Side-chain chemistry of a minibinder against a bacterial GntR-family transcriptional regulator

A protein surface that mixes charged, polar and nonpolar groups poses a chemical problem: a binder must displace water from it while compensating for the hydrogen bonds that water supplies. The site considered here, on a bacterial transcriptional regulator of the GntR family, is such a surface, assembled from helices, strands and loops. Its partner is a helical minibinder of 64 residues.

Target sequence: MKDLLNEESPLFRQIKEEIEDQIVDGRLKEDSRIPSTTELVQFYRINHVTAARGINLLVEQGVLYKKRGIGVFVASGAQEKLREARRRDFPRRYLEPLLREAARLNISDQQILALLKNFREDTDDDL

Starting binder sequence: SEEKLRKAKEELAILLRDLAMRQAALATGKGLTEFEKEEIEDGVEDMKILIPKTYNYIQREENQ

Predicted starting complex, target first:
Amino acid sequence: MKDLLNEESPLFRQIKEEIEDQIVDGRLKEDSRIPSTTELVQFYRINHVTAARGINLLVEQGVLYKKRGIGVFVASGAQEKLREARRRDFPRRYLEPLLREAARLNISDQQILALLKNFREDTDDDL
Amino acid sequence: SEEKLRKAKEELAILLRDLAMRQAALATGKGLTEFEKEEIEDGVEDMKILIPKTYNYIQREENQ
Repeated sequence: MKDLLNEESPLFRQIKEEIEDQIVDGRLKEDSRIPSTTELVQFYRINHVTAARGINLLVEQGVLYKKRGIGVFVASGAQEKLREARRRDFPRRYLEPLLREAARLNISDQQILALLKNFREDTDDDL
Repeated sequence: SEEKLRKAKEELAILLRDLAMRQAALATGKGLTEFEKEEIEDGVEDMKILIPKTYNYIQREENQ
């Protein structure tokens, strides 16, 4: 079936997000070459349209840049650009769903703080 | 080894399918951005090297 060629696929978002994660984590360095669409097809067993679309979204955002015939590279400043965007979105993406579910379960703000404290790998020495 | 040969055959099948899909996309040409066209063309050029290499490896391992 050619659903990836005929419709938007979550797979192209997965490719985009994987590359972003590697940049944010420092696994892909600024000005380094990313894997080609051929390499992505072989590694992830996806088609070239999915790989190209994921990469193109990042090029349009200025996270990647292309040198024709040479490859696609991580743009200078891309790591901090992505980190800043993730920090800005962090409350809405992670805190809002947490507080919404807490409200459903009658978990108070005070209880949330206690859960966070206990959830971390803190030793008794931190008390 | 037998595992390396099996993997090489699997890789060849993936490359041949990828090549066919890229060639079909170029033949129609519709709905492609300039970036997408370039990536398709670059992949075709890569496979002109990779497919013969993979095929020759398989031939050598099967009894050259």

Every structure and binding outcome described here is computed, not measured. Each candidate carries one or more swaps in the binder and is compared with the parent sequence, meaning the best design up to that point.

1. The first swap, D42->E, lies in helix 2 of the starting binder, which the model cannot place reliably enough to assign contacts. The candidate scores above the start and becomes the parent sequence. Binder E42 forms a salt bridge with target K66 and a hydrogen bond to the backbone of target G69. The extra methylene probably brings the same negative charge within reach of both.

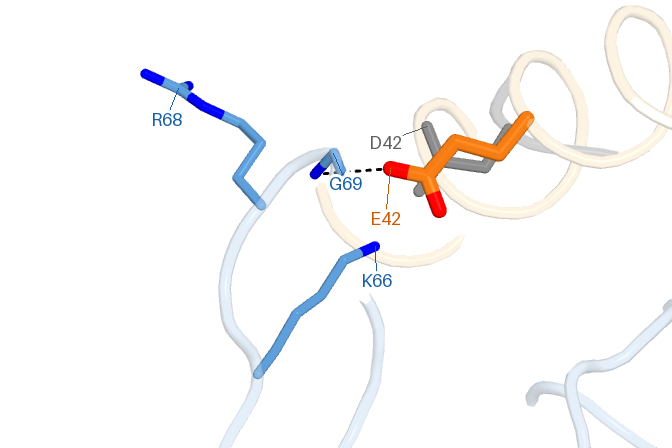
The D42->E swap beside target K66, R68 and G69, with the old side chain in gray, the new one in orange and target residues in blue. The close-ups each come from a single predicted structure, whose polar contacts are dashed; the description keeps to bonds found in a majority of the models.

2. M47->L replaces a helix 2 methionine that only grazes target T38. The prediction is essentially unchanged, and the parent sequence keeps methionine. Leucine rests more fully against T38, but this contact appears to add little.

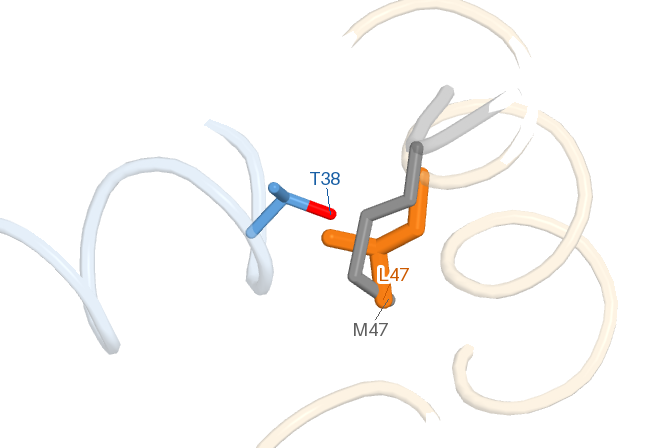
The M47->L swap next to target T38.

3. G43->Y puts an aromatic ring on helix 2 where glycine makes marginal contact with target T38. This candidate comes out far behind in the prediction and has no dependable placement. A plausible reason is that the helix passes too close to the target to accommodate tyrosine.

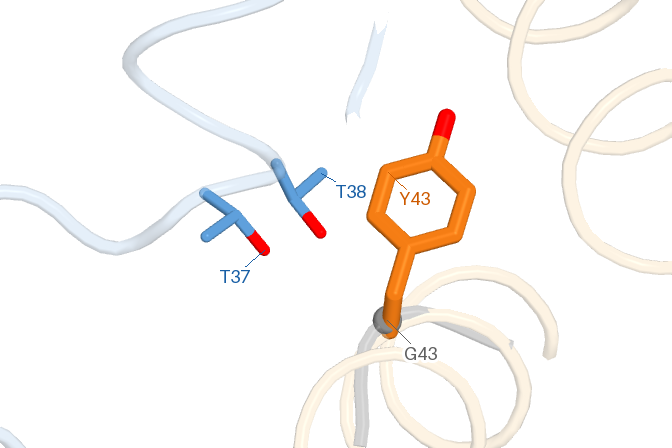
G43->Y laid onto the parent's pose, with target T37 and T38.

4. In helix 1, I14->Q alters a residue lying against target V41, Q42 and R45. By the model, the candidate is less likely to bind. Its position on the target becomes uncertain, perhaps because an amide is poorly suited to covering valine and the nonpolar stems of the neighboring side chains.

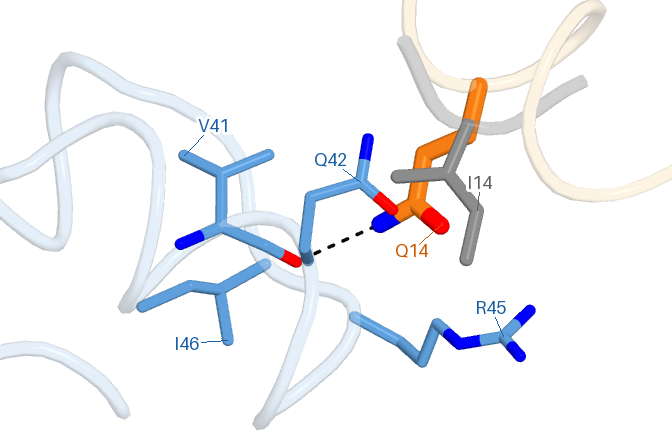
The I14->Q swap among target V41, Q42, R45 and I46.

5. A25->Q lengthens a helix 1 residue that just brushes target H48. The result is far inferior by the score, with no bound arrangement that can be trusted. Alanine may occupy a gap too narrow for glutamine.

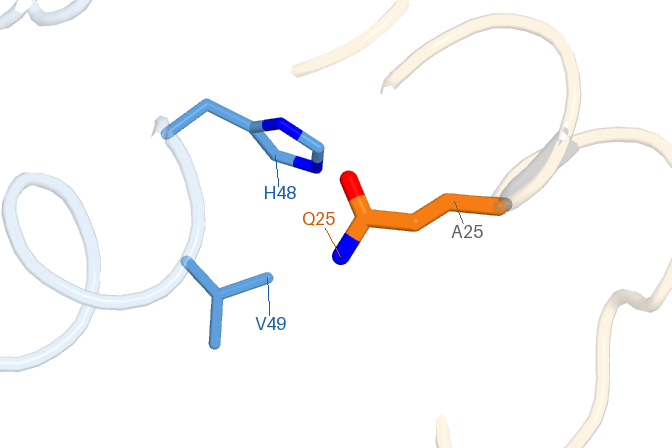
A25->Q superimposed on the parent's pose, near target H48 and V49.

6. D18->N/R22->Y changes two helix 1 residues: D18 rests on target V41, while R22 hydrogen-bonds to target T37 and lies against target H48. The pair scores below the parent sequence, and the model no longer settles on a placement. Losing either charge or introducing the ring could be responsible, and the effects cannot be separated.

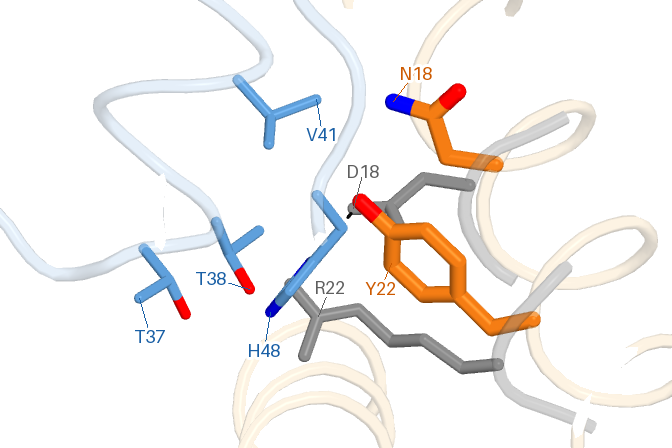
D18->N/R22->Y with target T37, T38, V41 and H48.

7. E38->W replaces a helix 2 glutamate that forms salt bridges with target K66 and R68 and also leans against the latter. The prediction puts this candidate behind, without a reliable interface. Tryptophan can stack against basic side chains, but here that seems a poor substitute for a complementary charge.

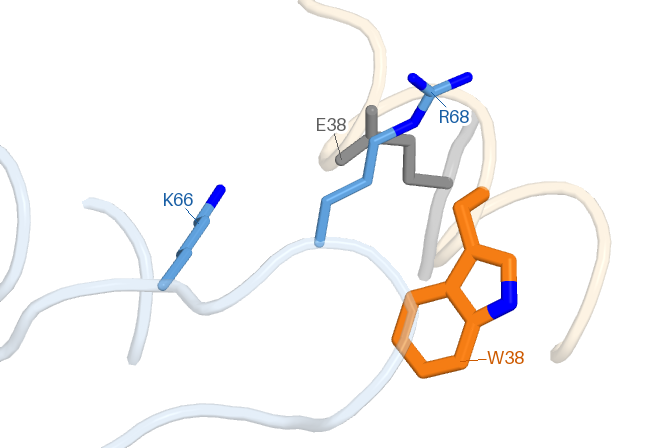
The E38->W swap facing target K66 and R68.

8. E10->H/E39->S involves both helices. Binder E10 pairs with target R45, while binder E39 contacts target T37 and pairs with target K66. The candidate is inferior by the score, and its docking is uncertain. Removing two acids that face basic residues is a likely cause, although neither swap is tested alone.

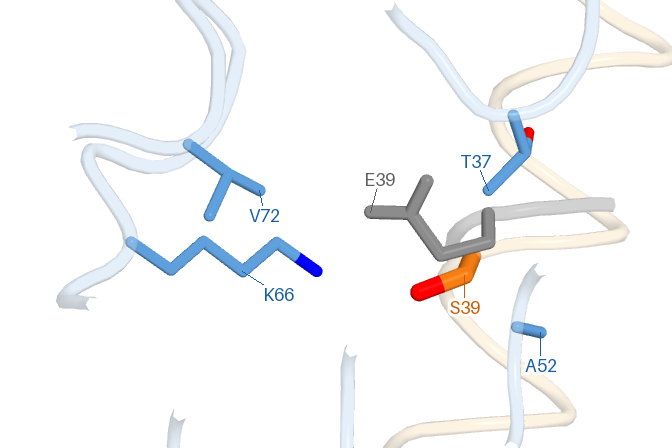
The E39->S swap with target T37, A52, K66 and V72.

9. F35->E exchanges a helix 2 ring that sits against target A52, I55, N56 and K66 for an acid. It scores far below the parent sequence and yields no credible placement. Despite the nearby lysine, this patch probably needs nonpolar cover, and stripping water from a carboxylate there would be costly.

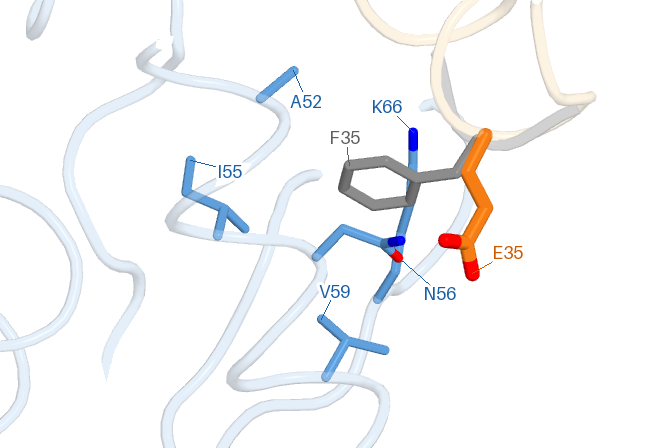
F35->E laid onto the parent's pose, with target A52, I55, N56, V59 and K66.

10. E10->W/R22->H alters two helix 1 residues, the first salt-bridged to target R45 and the second touching target T37 and H48. The model rates this candidate less likely to bind and leaves its contacts unresolved. The loss of the salt bridge, of arginine's long reach, or of both may account for this.

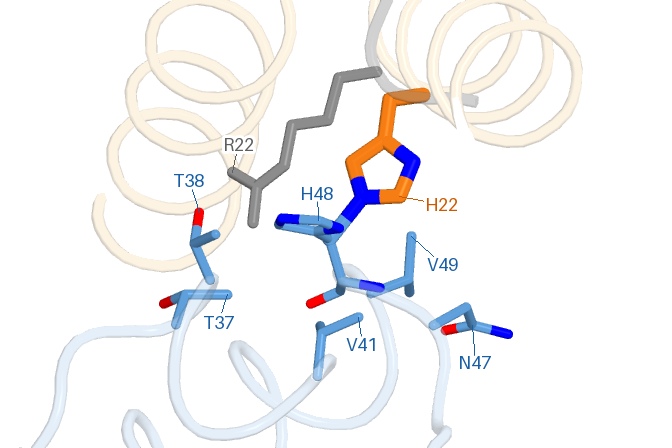
The R22->H swap near target T37, T38, V41, N47, H48 and V49.

11. I14->Q/F35->Q places amides at two binder positions, one covering target V41, Q42 and R45, the other target A52, I55, N56 and K66. The candidate comes out far behind in the prediction, with no trustworthy pose. The drop exceeds that for I14->Q alone, suggesting that even an uncharged polar residue is a poor replacement for F35.

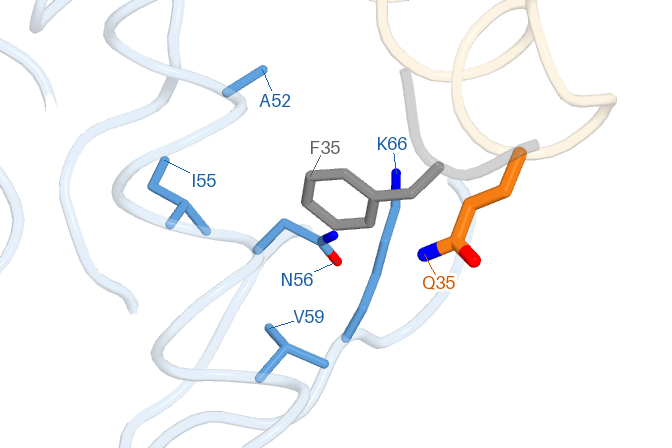
F35->Q superimposed on the parent's pose, with target A52, I55, N56, V59 and K66.

12. M47->H changes the helix 2 methionine that lightly contacts target T38. Superior by the score, this candidate becomes the parent sequence, carrying E42 and H47. Histidine itself still only skims T38. Elsewhere, binder D18 leaves target V41, settles against target T38 and hydrogen-bonds to target T38 and H48, while binder I14 and M21 lose contact with target R45 and N47, respectively. The benefit may be indirect, since histidine's own contacts do not explain it.

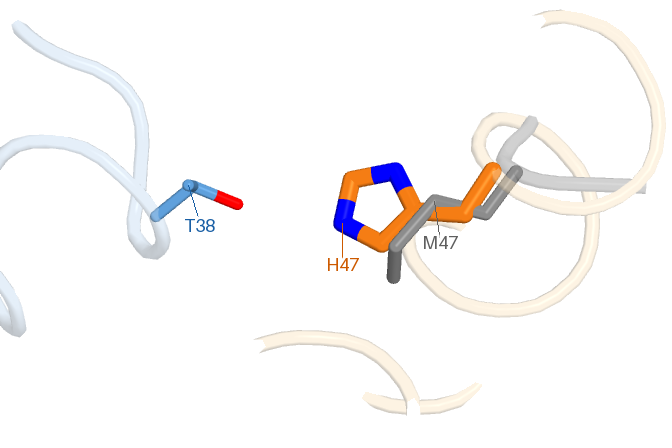
M47->H beside target T38, with the old binder laid onto the new pose.

13. I14->F enlarges a helix 1 residue that now rests only on target Q42. The candidate scores below the parent sequence and is set aside. The ring reaches target V41 and R45, binder E11 gains a hydrogen bond to target Q42 and a salt bridge to R45, and binder E38 gains a salt bridge to target K66. However, binder D18 loses its contacts with target T38 and its hydrogen bond to target H48, which may outweigh those additions.

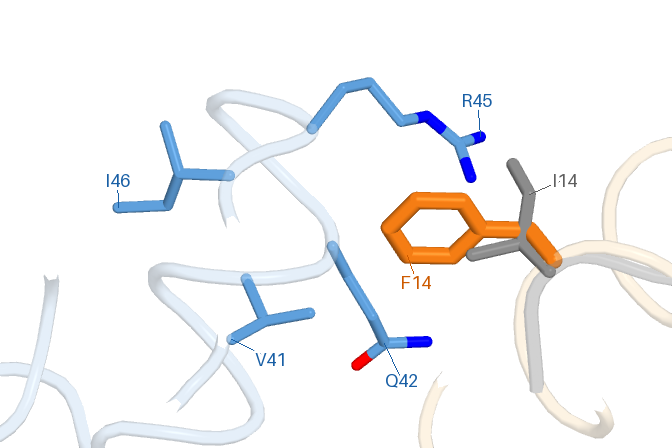
I14->F with target V41, Q42, R45 and I46, the old binder overlaid on the new pose.

14. I14->F/R22->S replaces both the isoleucine touching target Q42 and the helix 1 arginine that hydrogen-bonds to target T37 and T38 and lies against target H48. It comes out far ahead in the prediction, and both swaps enter the parent sequence. The binder shifts, so that its F14 covers target V41, R45 and I46 and its S22 scarcely reaches H48. Binder E11 pairs with R45, binder D18 trades T38 for target N47 and a hydrogen bond to the H48 backbone, and binder M21 leaves H48. Comparison with candidate 13 shows that serine helps when F14 is present, possibly because removing arginine permits a pose that suits the ring. Serine's effect without F14 is untested.

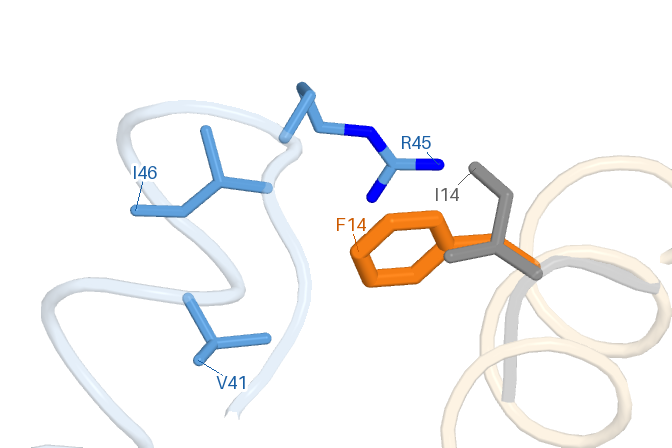
I14->F against target V41, R45 and I46, with the old binder laid onto the new pose.

15. H47->L replaces a helix 2 histidine that now sits at the edge of target H48. By the model, the candidate is more likely to bind, and leucine is carried forward. It fits against H48, while binder I40 gains contact with target A52. Leucine makes no clear difference in candidate 2, where it faces target T38, so its value here probably depends on the shifted pose.

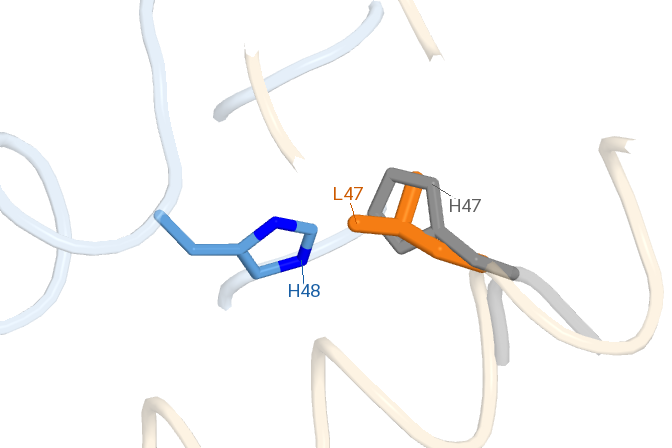
The H47->L swap next to target H48.

16. M21->E/F35->E introduces an acid into each helix. Binder M21 now contacts target N47, and binder F35 covers target I55, N56, V59, K66 and V72. The candidate is inferior by the score, so the parent sequence stands. The new E21 hydrogen-bonds to N47, but E35 retains only a glancing contact with N56. Binder E36 also loses target A52, and binder E38 its salt bridge with K66. Loss of the ring is the likelier cause, given candidate 9, although the contribution of E21 is not isolated.

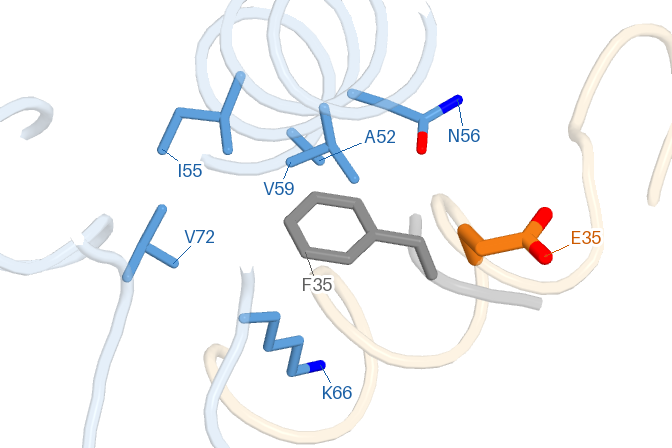
The F35->E swap with target A52, I55, N56, V59, K66 and V72.

The best design overall is candidate 15, which differs from the start by I14->F/R22->S/D42->E/M47->L. It scores far above the starting binder, and its interface is predicted with confidence.

Final binder sequence: SEEKLRKAKEELAFLLRDLAMSQAALATGKGLTEFEKEEIEEGVEDLKILIPKTYNYIQREENQ

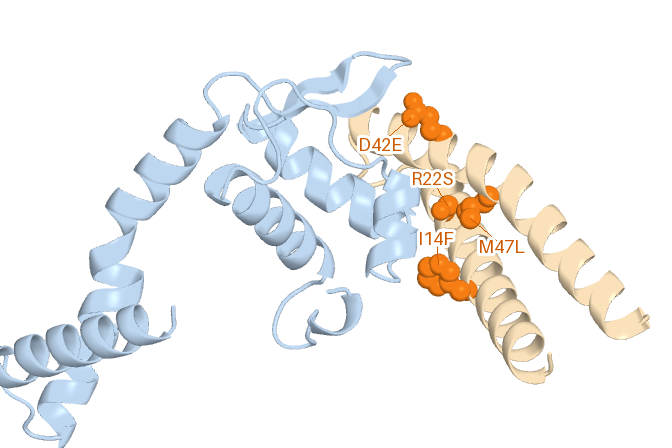
The whole final complex, with the target in pale blue, the binder in pale orange and the side chains that differ from the start as orange spheres.

Against this target, the predictions favor two nonpolar anchors supported by acids. Binder F35 covers the target patch around I55, V59 and V72, while binder F14, favored in company with a small serine at position 22, covers target V41, R45 and I46. Glutamates at binder positions 38, 39 and 42 surround target K66, with E38 also reaching target R68, and binder E11 pairs with target R45. In the final model, binder D18, T33 and D46 hydrogen-bond to target H48, N56 and T38, respectively, and the aliphatic binder residues I40 and L47 cover target V49, A52 and H48. The predictions disfavor polar residues at either anchor, removal of the acids facing the target's basic side chains, and, as tested in the earlier pose, large side chains in place of binder A25 or G43.